# Reading a minibinder interface on a CadC family regulator

The target is a CadC family transcriptional regulator from Enterobacterales, possibly a single domain of it: MTQNPRKLDHHLYGYCIGDNLEFRISPALLVNTLTGISIRLRPTMARLLSYILNHSDERMIEDEKIMRDVFENYGLKCNKQRLWQAINSLKKTLAKCGFSRFIIYRVNNNGFLISNVRIGMLLCYALNSSHLEMFETAKPEKHDQQI

The starting design is a 77-residue minibinder: MDEFIREAIEIAKEIVKEFTDDDIDDLEADIGSIFRNEDKDDKEIEMRFKTKNGIKFPLLVFDPGGHLFFRLVYWRN

Co-folded model of the target and the binder:
């Protein structure tokens, strides 16, 4: 990111996964917009999902980068077996939220590929930085009668 | 003409410029269905911008708590 919008601050607050699944980053929530099923994600799972979705346009998301950026940088030990277990747990969580399509593919013995799905970034823009801070801790909220 | 909609359109154009090299003066706003949810007391509108090359940018604008927020879906693939 080499340049910010001129007058506007922006914030990535989630992802669309296909047509009916939305992942919010903070608080970490996976929502099926068709059925209303929602699942709160624990921090490491949320980081894992955020990471792979943010890299979903890459030909290969390397194991070593996932282990470093999702686990080791947060003080967690990780190896390829632990990573496979985390990916499988993520797939099961997606399925519990009603999304069973196979989208995370193994590439060689070194990484993963996201395919067979549209991935969208959910971006929020506000007129000043205080609005962005509120957005991370709160959804769009009801307002008093001034509206 | 709703002043809220005018203001939202102008701000939305500035946001869209971050995602396209097309001439912004050729952007076309197609305001979809607008729902006023009486239970929420919020205004929500959906805008779809189209560049002259036919690329569309769906944008949801809402005004919760007297603050304008713009939700853009940017498709990565």
């Amino acid at each position: 990111m080499t340049q910010n919008p001129r007058k506007l601050d922006h914030h990535l607050y989630g992802y669309c996964i296909g047509d009916n699944l939305e992942f919010r980053i903070s608080p970490a929530l996976l929502v099926n917009t068709l059925t209303g099923i929602s699942i709160r994600l624990r921090p490491t799972m949320a980081r894992l999902l955020s990471y792979i979705l943010n890299h979903s346009d890459e030909r290969m998301i390397e194991d070593e980068k996932i282990m470093r950026d999702v686990f080791e940088n947060y003080g967690l030990k990780c190896n390829k077996q632990r990573l496979w277990q985390a990916i499988n747990s993520l797939k099961k969580t997606l399925a519990k939220c009603g999304f069973s399509r196979f989208i995370i593919y193994r590439v060689n013995n070194n990484g993963f590929l996201i395919s067979n799905v549209r991935i969208g970034m959910l971006l929020c823009y506000a007129l000043n930085s205080s609005h962005l801070e509120m957005f991370e801790t709160a959804k769009p909220e009801k307002h008093d009668q001034q509206i | 003409m709703d002043e809220f909609i005018r203001e939202a359109i102008e701000i939305a154009k500035e946001i869209v410029k971050e995602f396209t090299d097309d001439d912004i003066d050729d952007l076309e706003a197609d305001i979809g269905s607008i729902f006023r949810n009486e239970d929420k007391d919020d205004k929500e509108i959906e805008m779809r911008f189209k560049t002259k090359n036919g690329i569309k940018f769906p944008l949801l604008v809402f005004d919760p708590g007297g603050h304008l927020f713009f939700r853009l879906v940017y498709w990565r693939n």

The site centers on the target strand from I119 to L127, with Y15 and C16 on another strand. Around these lie target helix residues L53, N54, L132 and F135, and loop residues K7, L8, S56, D57, V117, R118 and K139.

All structures and binding outcomes here are computational estimates, and none has been measured. Each step mutates the parent sequence, meaning the best design so far. The first parent has no reliably predicted position on the target.

## Step 1: L72S

With L72S, predicted binding drops. The mutation replaces a hydrophobic side chain on the binder's fourth strand with a small polar one. Neither version docks convincingly, so contacts cannot explain the difference. L72 stays.

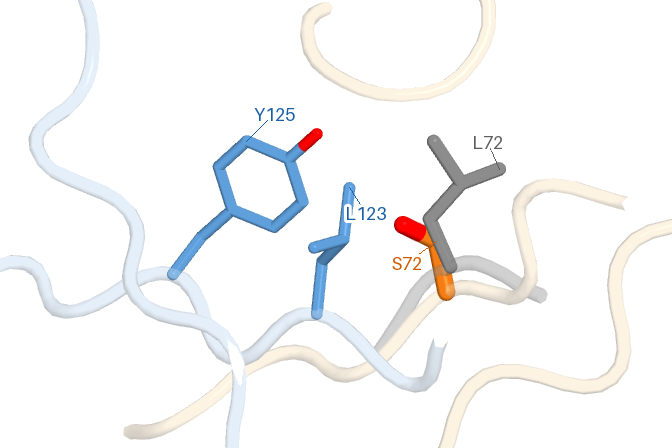
L72S near target L123 and Y125, with the old side chain in gray, the new one in orange and target residues in blue. Dashes in these pictures mark polar contacts in a single prediction; the discussion ignores those that don't recur across predictions.

## Step 2: F19W/F69M/F70H

The F19W/F69M/F70H variant is predicted to bind less strongly than the parent. It replaces phenylalanines in the binder's first helix and fourth strand. There is still no dependable pose to interpret, and all three mutations are dropped.

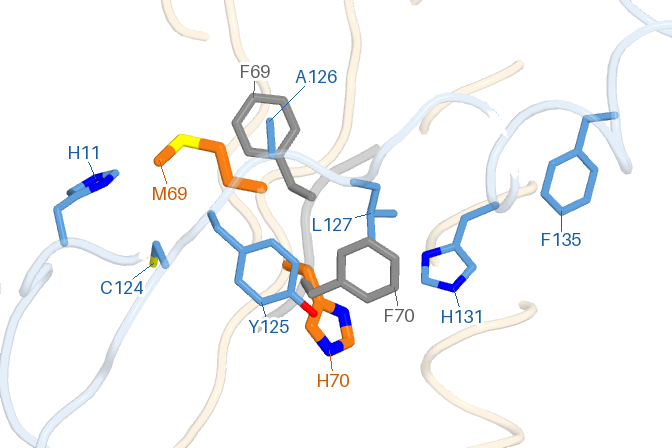
F69M and F70H beside target C124, Y125, A126 and L127.

## Step 3: R71I/R76L

R71I/R76L is predicted to bind better than the parent, and a defined pose appears. Binder I71, on the fourth strand, lies against target Y13, L122 and C124. Binder L76, in the following loop, contacts target Y15, I119 and M121 and forms a backbone hydrogen bond with I119.

This largely nonpolar surface plausibly suits isoleucine and leucine better than charged arginines, though their separate contributions are unknown. Both are carried forward.

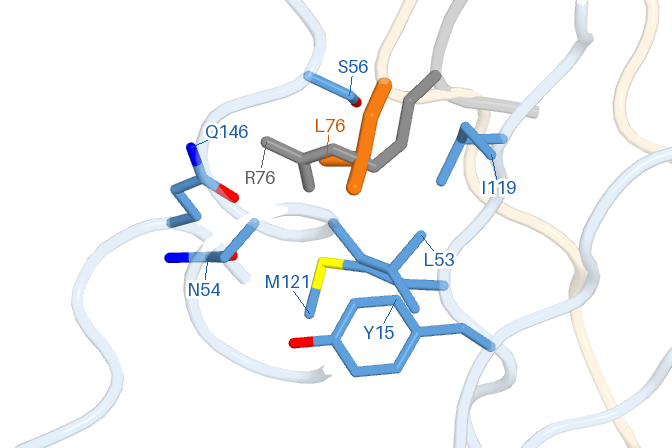
R76L with target residues including Y15, I119 and M121.

## Step 4: E14S/F19M/V73H

For E14S/F19M/V73H, modelled binding deteriorates. In the parent, binder helix residue E14 grazes target L8, F19 rests on target L123, and strand residue V73 meets target L122. The variant no longer docks reliably. Disturbing those leucine contacts is a reasonable explanation, but no mutation is isolated. The parent is kept.

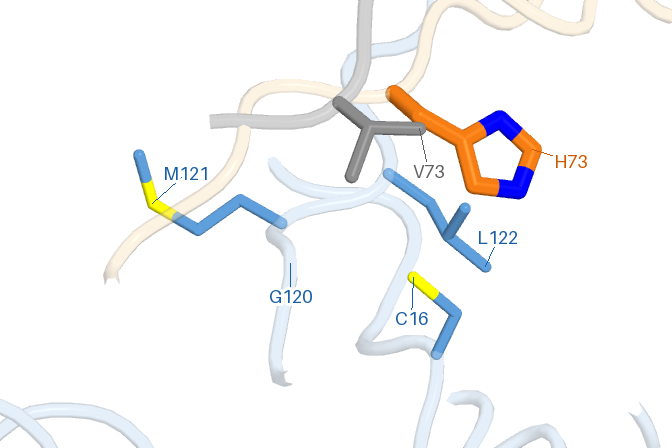
V73H near target C16, G120, M121 and L122.

## Step 5: E7D/E10K/E44Y

E7D/E10K/E44Y is expected to strengthen the complex. None of the original glutamates has a consistent target contact. Now the pose shifts, and binder D7 and K10 on the first helix both touch target F135, while Y44 on the second strand stays clear.

Lysine's methylene groups can lie against an aromatic ring, which may help, but the gain belongs to the set. All three enter the parent.

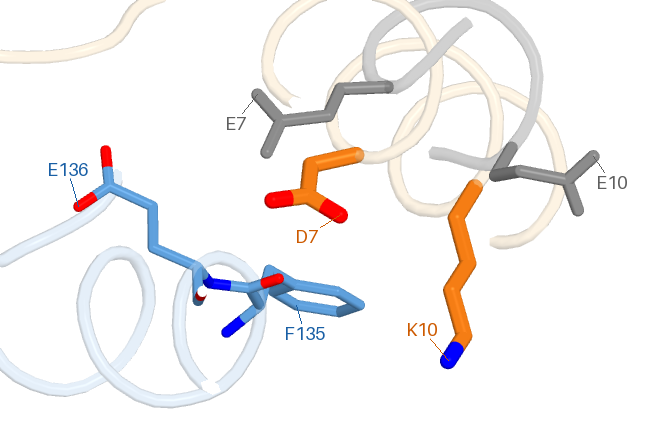
E7D and E10K near target F135 and E136.

## Step 6: S33N

With S33N, computed binding rises. Position 33 is on the binder's first strand and has no lasting target contact as either residue. The pose moves, but the contacts do not explain the gain. N33 is carried forward.

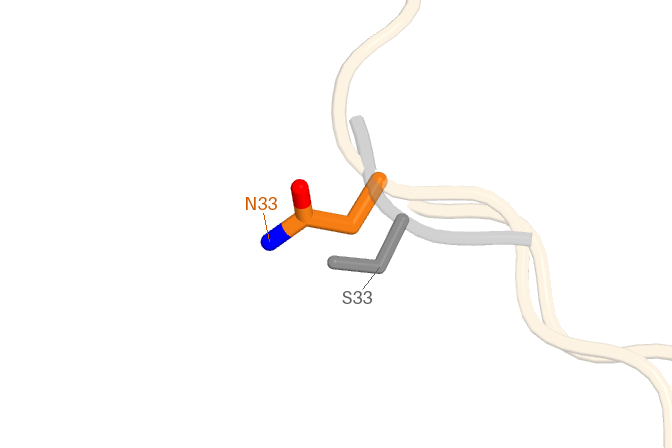
S33N, with no target residue close enough to draw.

## Step 7: N37V

The N37V variant is expected to bind much less strongly. Neither side chain at this first-strand position steadily touches the target. The binder repositions, bringing its I11 against target M134. The cost may be indirect, perhaps through a change in local backbone preference. N37 stays.

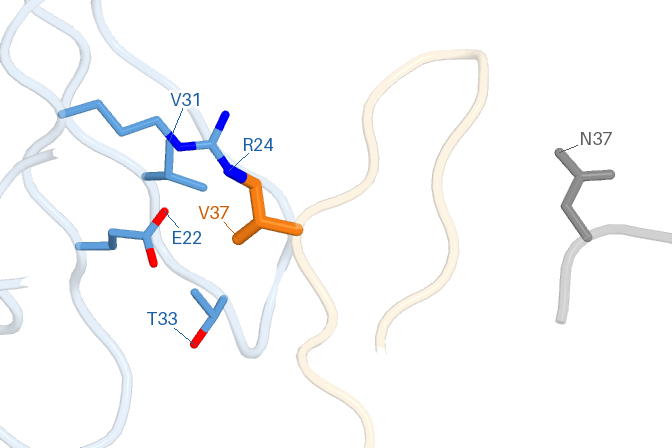
N37V near target E22, R24, V31 and T33, with the old binder laid onto the new pose.

## Step 8: P64T

P64T comes out as a stronger predicted binder than the parent. This third-strand position has no regular target contact before or after. Removing proline frees the backbone and restores an amide hydrogen, which might suit the fold, but the interface offers no explanation. T64 is retained.

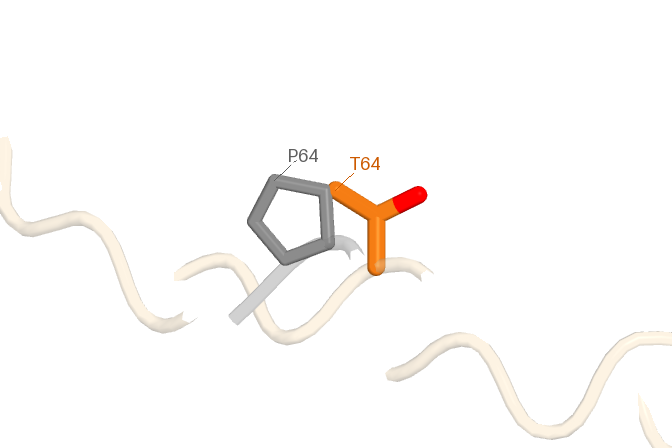
P64T, with no target residue near enough to show.

## Step 9: A8S/E14L/F62I

For A8S/E14L/F62I, predicted binding improves. Binder positions 8, in the first helix, and 62, in the third strand, remain out of contact. Binder E14 only brushes target R6 and F135, whereas L14 settles against F135.

Leucine is a more natural partner for a phenyl ring than a carboxylate is. That is an appealing explanation, although E14L is never tested alone. The triple mutant becomes the parent.

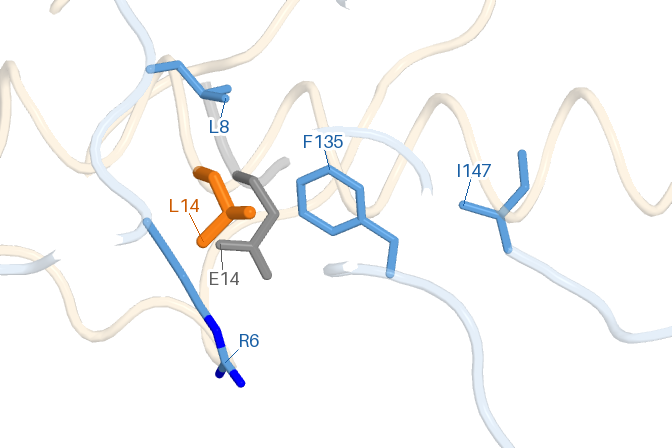
E14L with target R6, L8, F135 and I147.

## Step 10: I31Q

I31Q is expected to weaken the complex sharply. Position 31, on the binder's first strand, makes no steady target contact in either form, yet the pose changes. Binder I11 loses target L127, and binder I15 loses target L8 and Y125. Binder E46 and R48 gain salt bridges to target R24 and E22, respectively, though R48 also approaches the like-charged R24.

Perhaps I31 supports the fold that presents the helix. It stays.

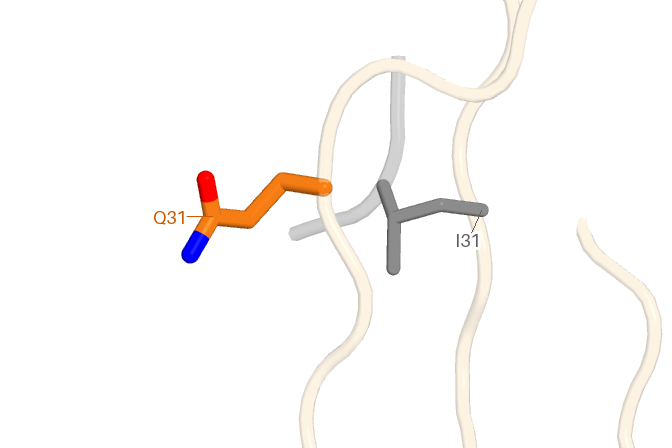
I31Q, with the old binder laid onto the new pose and no target residue close enough to draw.

## Step 11: E18W/F70Y

With E18W/F70Y, modelled binding falls steeply. Binder E18 lies against target K7, while W18 reaches Q3, M134 and F135 instead. Binder Y70 keeps the backbone hydrogen bond to target Y125 and the contact with L127, and adds packing against Y125.

The shifted pose brings other contacts, including binder F19 with target P5. However, binder I15 leaves target L8 and Y125, and F19 leaves L123. The extra bulk may displace the helix. Neither mutation is kept.

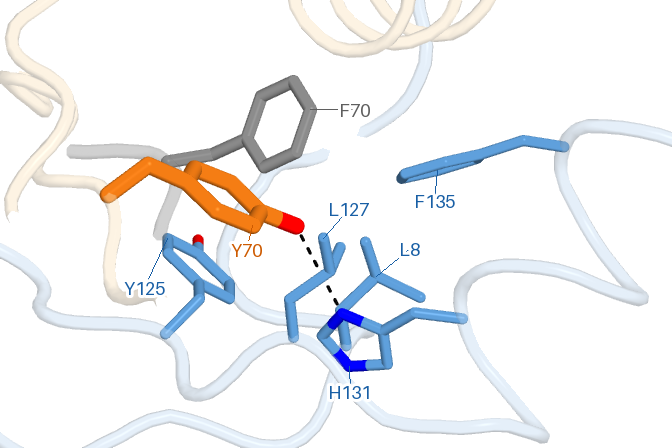
F70Y among target L8, Y125, L127, H131 and F135.

## Step 12: Y74K

The Y74K variant is predicted to bind about as strongly as the parent. This fourth-strand residue keeps its backbone hydrogen bond to target M121, while its side-chain contact moves from M121 to L123. The backbone seems to matter more here than the aromatic ring. With no clear gain, Y74 stays.

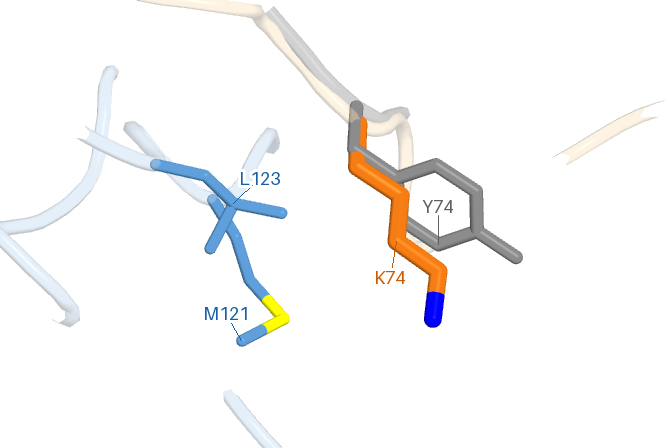
Y74K beside target M121 and L123.

## Step 13: L59F/F69K/Y74K

L59F/F69K/Y74K is a far weaker binder than the parent in the prediction. Binder position 59, on the third strand, remains out of contact, and K74 behaves as before. Binder F69 covers target C124 and A126, but K69 reaches only C124.

Since Y74K is tolerated alone, suspicion falls on the other mutations, particularly the charge placed on that small nonpolar patch. The parent is unchanged.

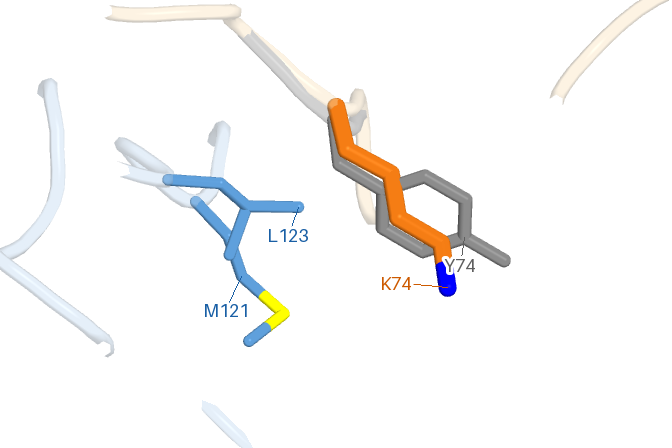
Y74K, from the triple mutant, with target M121 and L123.

## Step 14: F70V/Y74L/N77I

For F70V/Y74L/N77I, computed binding is essentially unchanged. Binder V70 and L74 keep their backbone hydrogen bonds to target Y125 and M121 but lose their packing on L127 and M121.

At the binder's C-terminus, N77 hydrogen bonds to the backbone of target V117 and I119 and touches R118 and I119. I77 instead contacts S56, D57, I114 and I119, with a backbone bond to I119. Binder K10 also regains contact with target F135. Gains and losses may cancel, and the parent stays.

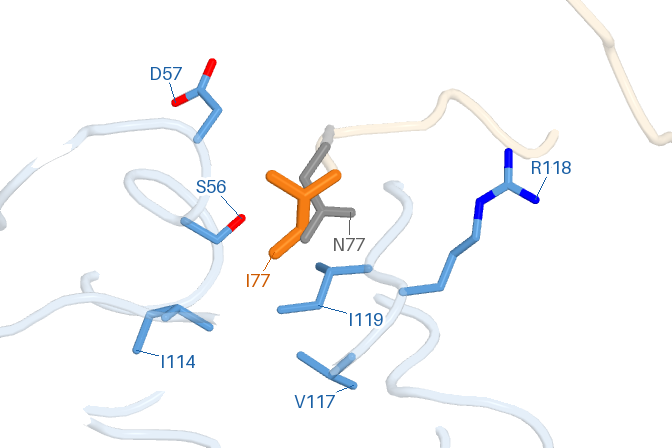
N77I with target S56, D57, I114, V117, R118 and I119.

## Step 15: I9V

I9V is expected to leave the complex about as strong as before. Neither residue at this binder helix position consistently meets the target, and losing one methyl group appears tolerable. I9 is kept.

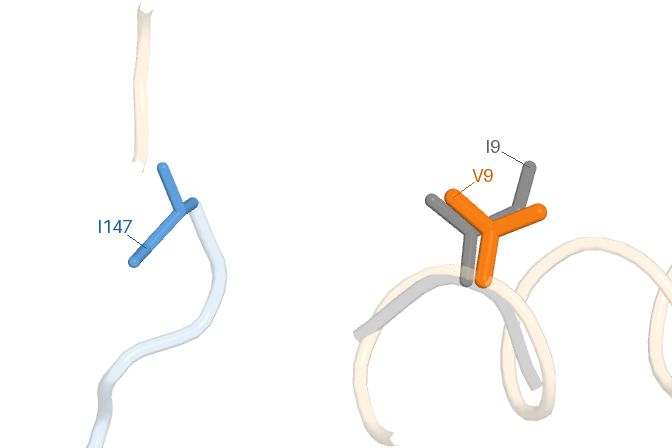
I9V near target I147.

## Step 16: L14Y/I15H/F70Q

With L14Y/I15H/F70Q, predicted binding drops heavily. Binder position 14 moves from target F135 to L132, and position 15 from target L8 and Y125 to L127 and H131. Binder Q70 preserves the backbone bond to target Y125 and the L127 contact.

The pose shifts, binder F19 loses target L123, and the charge pairings of step 10 return. More polar side chains may fit the helix's nonpolar seat poorly, though none is isolated. All are dropped.

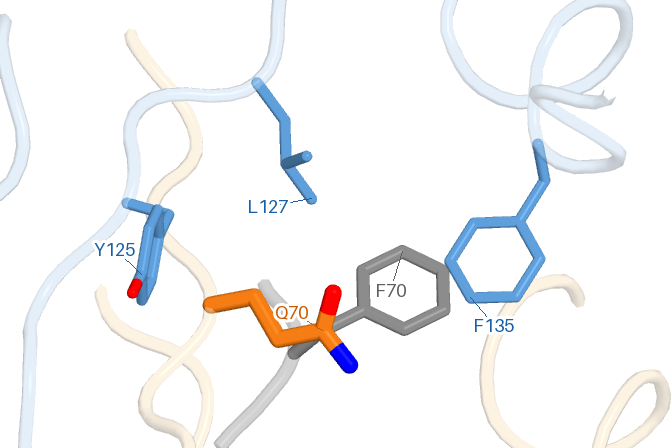
F70Q beside target Y125, L127 and F135.

## Step 17: I5V/I15T/F70V

The I5V/I15T/F70V variant is expected to bind far less strongly. Binder position 5 stays out of contact, and T15 loses isoleucine's contacts with target L8 and Y125. Binder V70 keeps its backbone bond but packs against target Y125 instead of L127.

In the altered pose, binder F19 leaves target L123, R48 approaches target E22 and R24, and I55 touches target T33. F70V is tolerated in step 14's combination, so I15T is the likeliest cause, without being proven. The parent is retained.

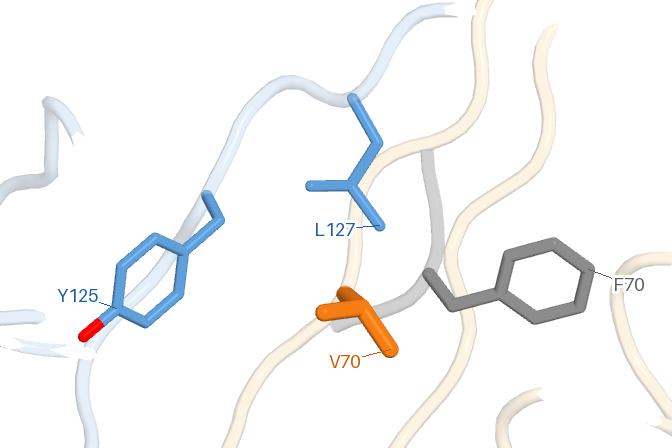
F70V near target Y125 and L127, with the old binder laid onto the new pose.

## Step 18: F69K

F69K alone gives a much weaker predicted binder. Again, the lysine keeps target C124 but loses A126. The pose shifts, with binder F19, F70 and I71 gaining target P5, Y125 and Y13, respectively. Meanwhile binder I15 loses target L8 and Y125, and F19 loses L123.

This mutation could account for step 13 by itself, and suggests that the patch prefers a broad hydrophobic side chain. F69 stays.

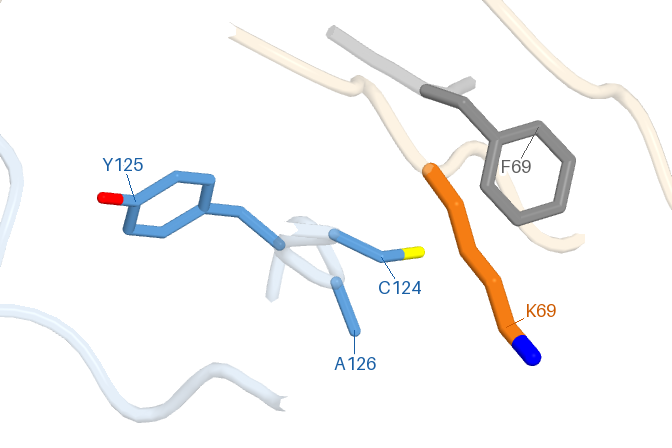
F69K with target C124, Y125 and A126.

## The best design and what the target wants

The best design comes from step 9. It carries E7D/A8S/E10K/E14L/S33N/E44Y/F62I/P64T/R71I/R76L, has a confidently modelled interface and is predicted to bind far better than the start.

Its sequence is: MDEFIRDSIKIAKLIVKEFTDDDIDDLEADIGNIFRNEDKDDKYIEMRFKTKNGIKFPLLVIDTGGHLFFILVYWLN

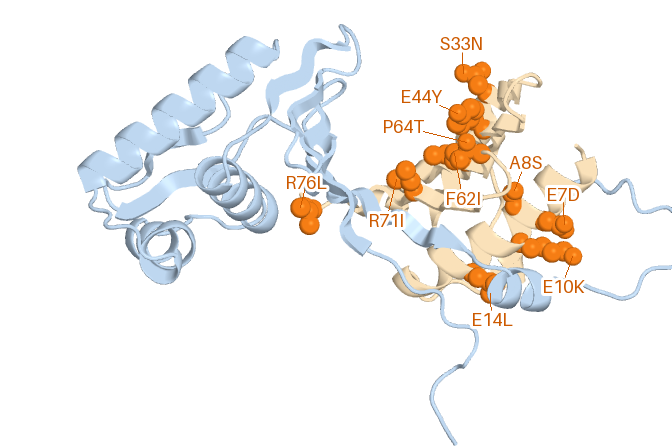
The whole final complex, with the target in pale blue, the binder in pale orange and side chains that differ from the start as orange spheres.

The predictions favor a binder that pairs a strand with the target's. Binder L68, F70, L72, Y74 and L76 form backbone hydrogen bonds with target L127, Y125, L123, M121 and I119, respectively. Hydrophobic side chains fill in around this pairing: F69 on target C124 and A126, I71 on L122 and C124, W75 on C16 and R118 to G120, and L76 on Y15, I119 and M121. Position 74 accepts lysine, while 70 and 77 show some latitude in combination.

The models also favor a nonpolar helix face alongside, with binder I11 on target L127 and F135, L14 on F135, I15 on L8 and Y125, and F19 on L123. At its edges, binder E18 meets target K7, and binder K10 sits near the like-charged target K139.

The predictions argue against lysine at binder position 69 and, less directly, against arginines at 71 and 76 or polar residues at 15. Binder I31 and N37 are best left in place even though they make no steady target contact. New salt bridges or bulkier aromatics do not compensate in the modelled poses where the helix slips off its hydrophobic seat.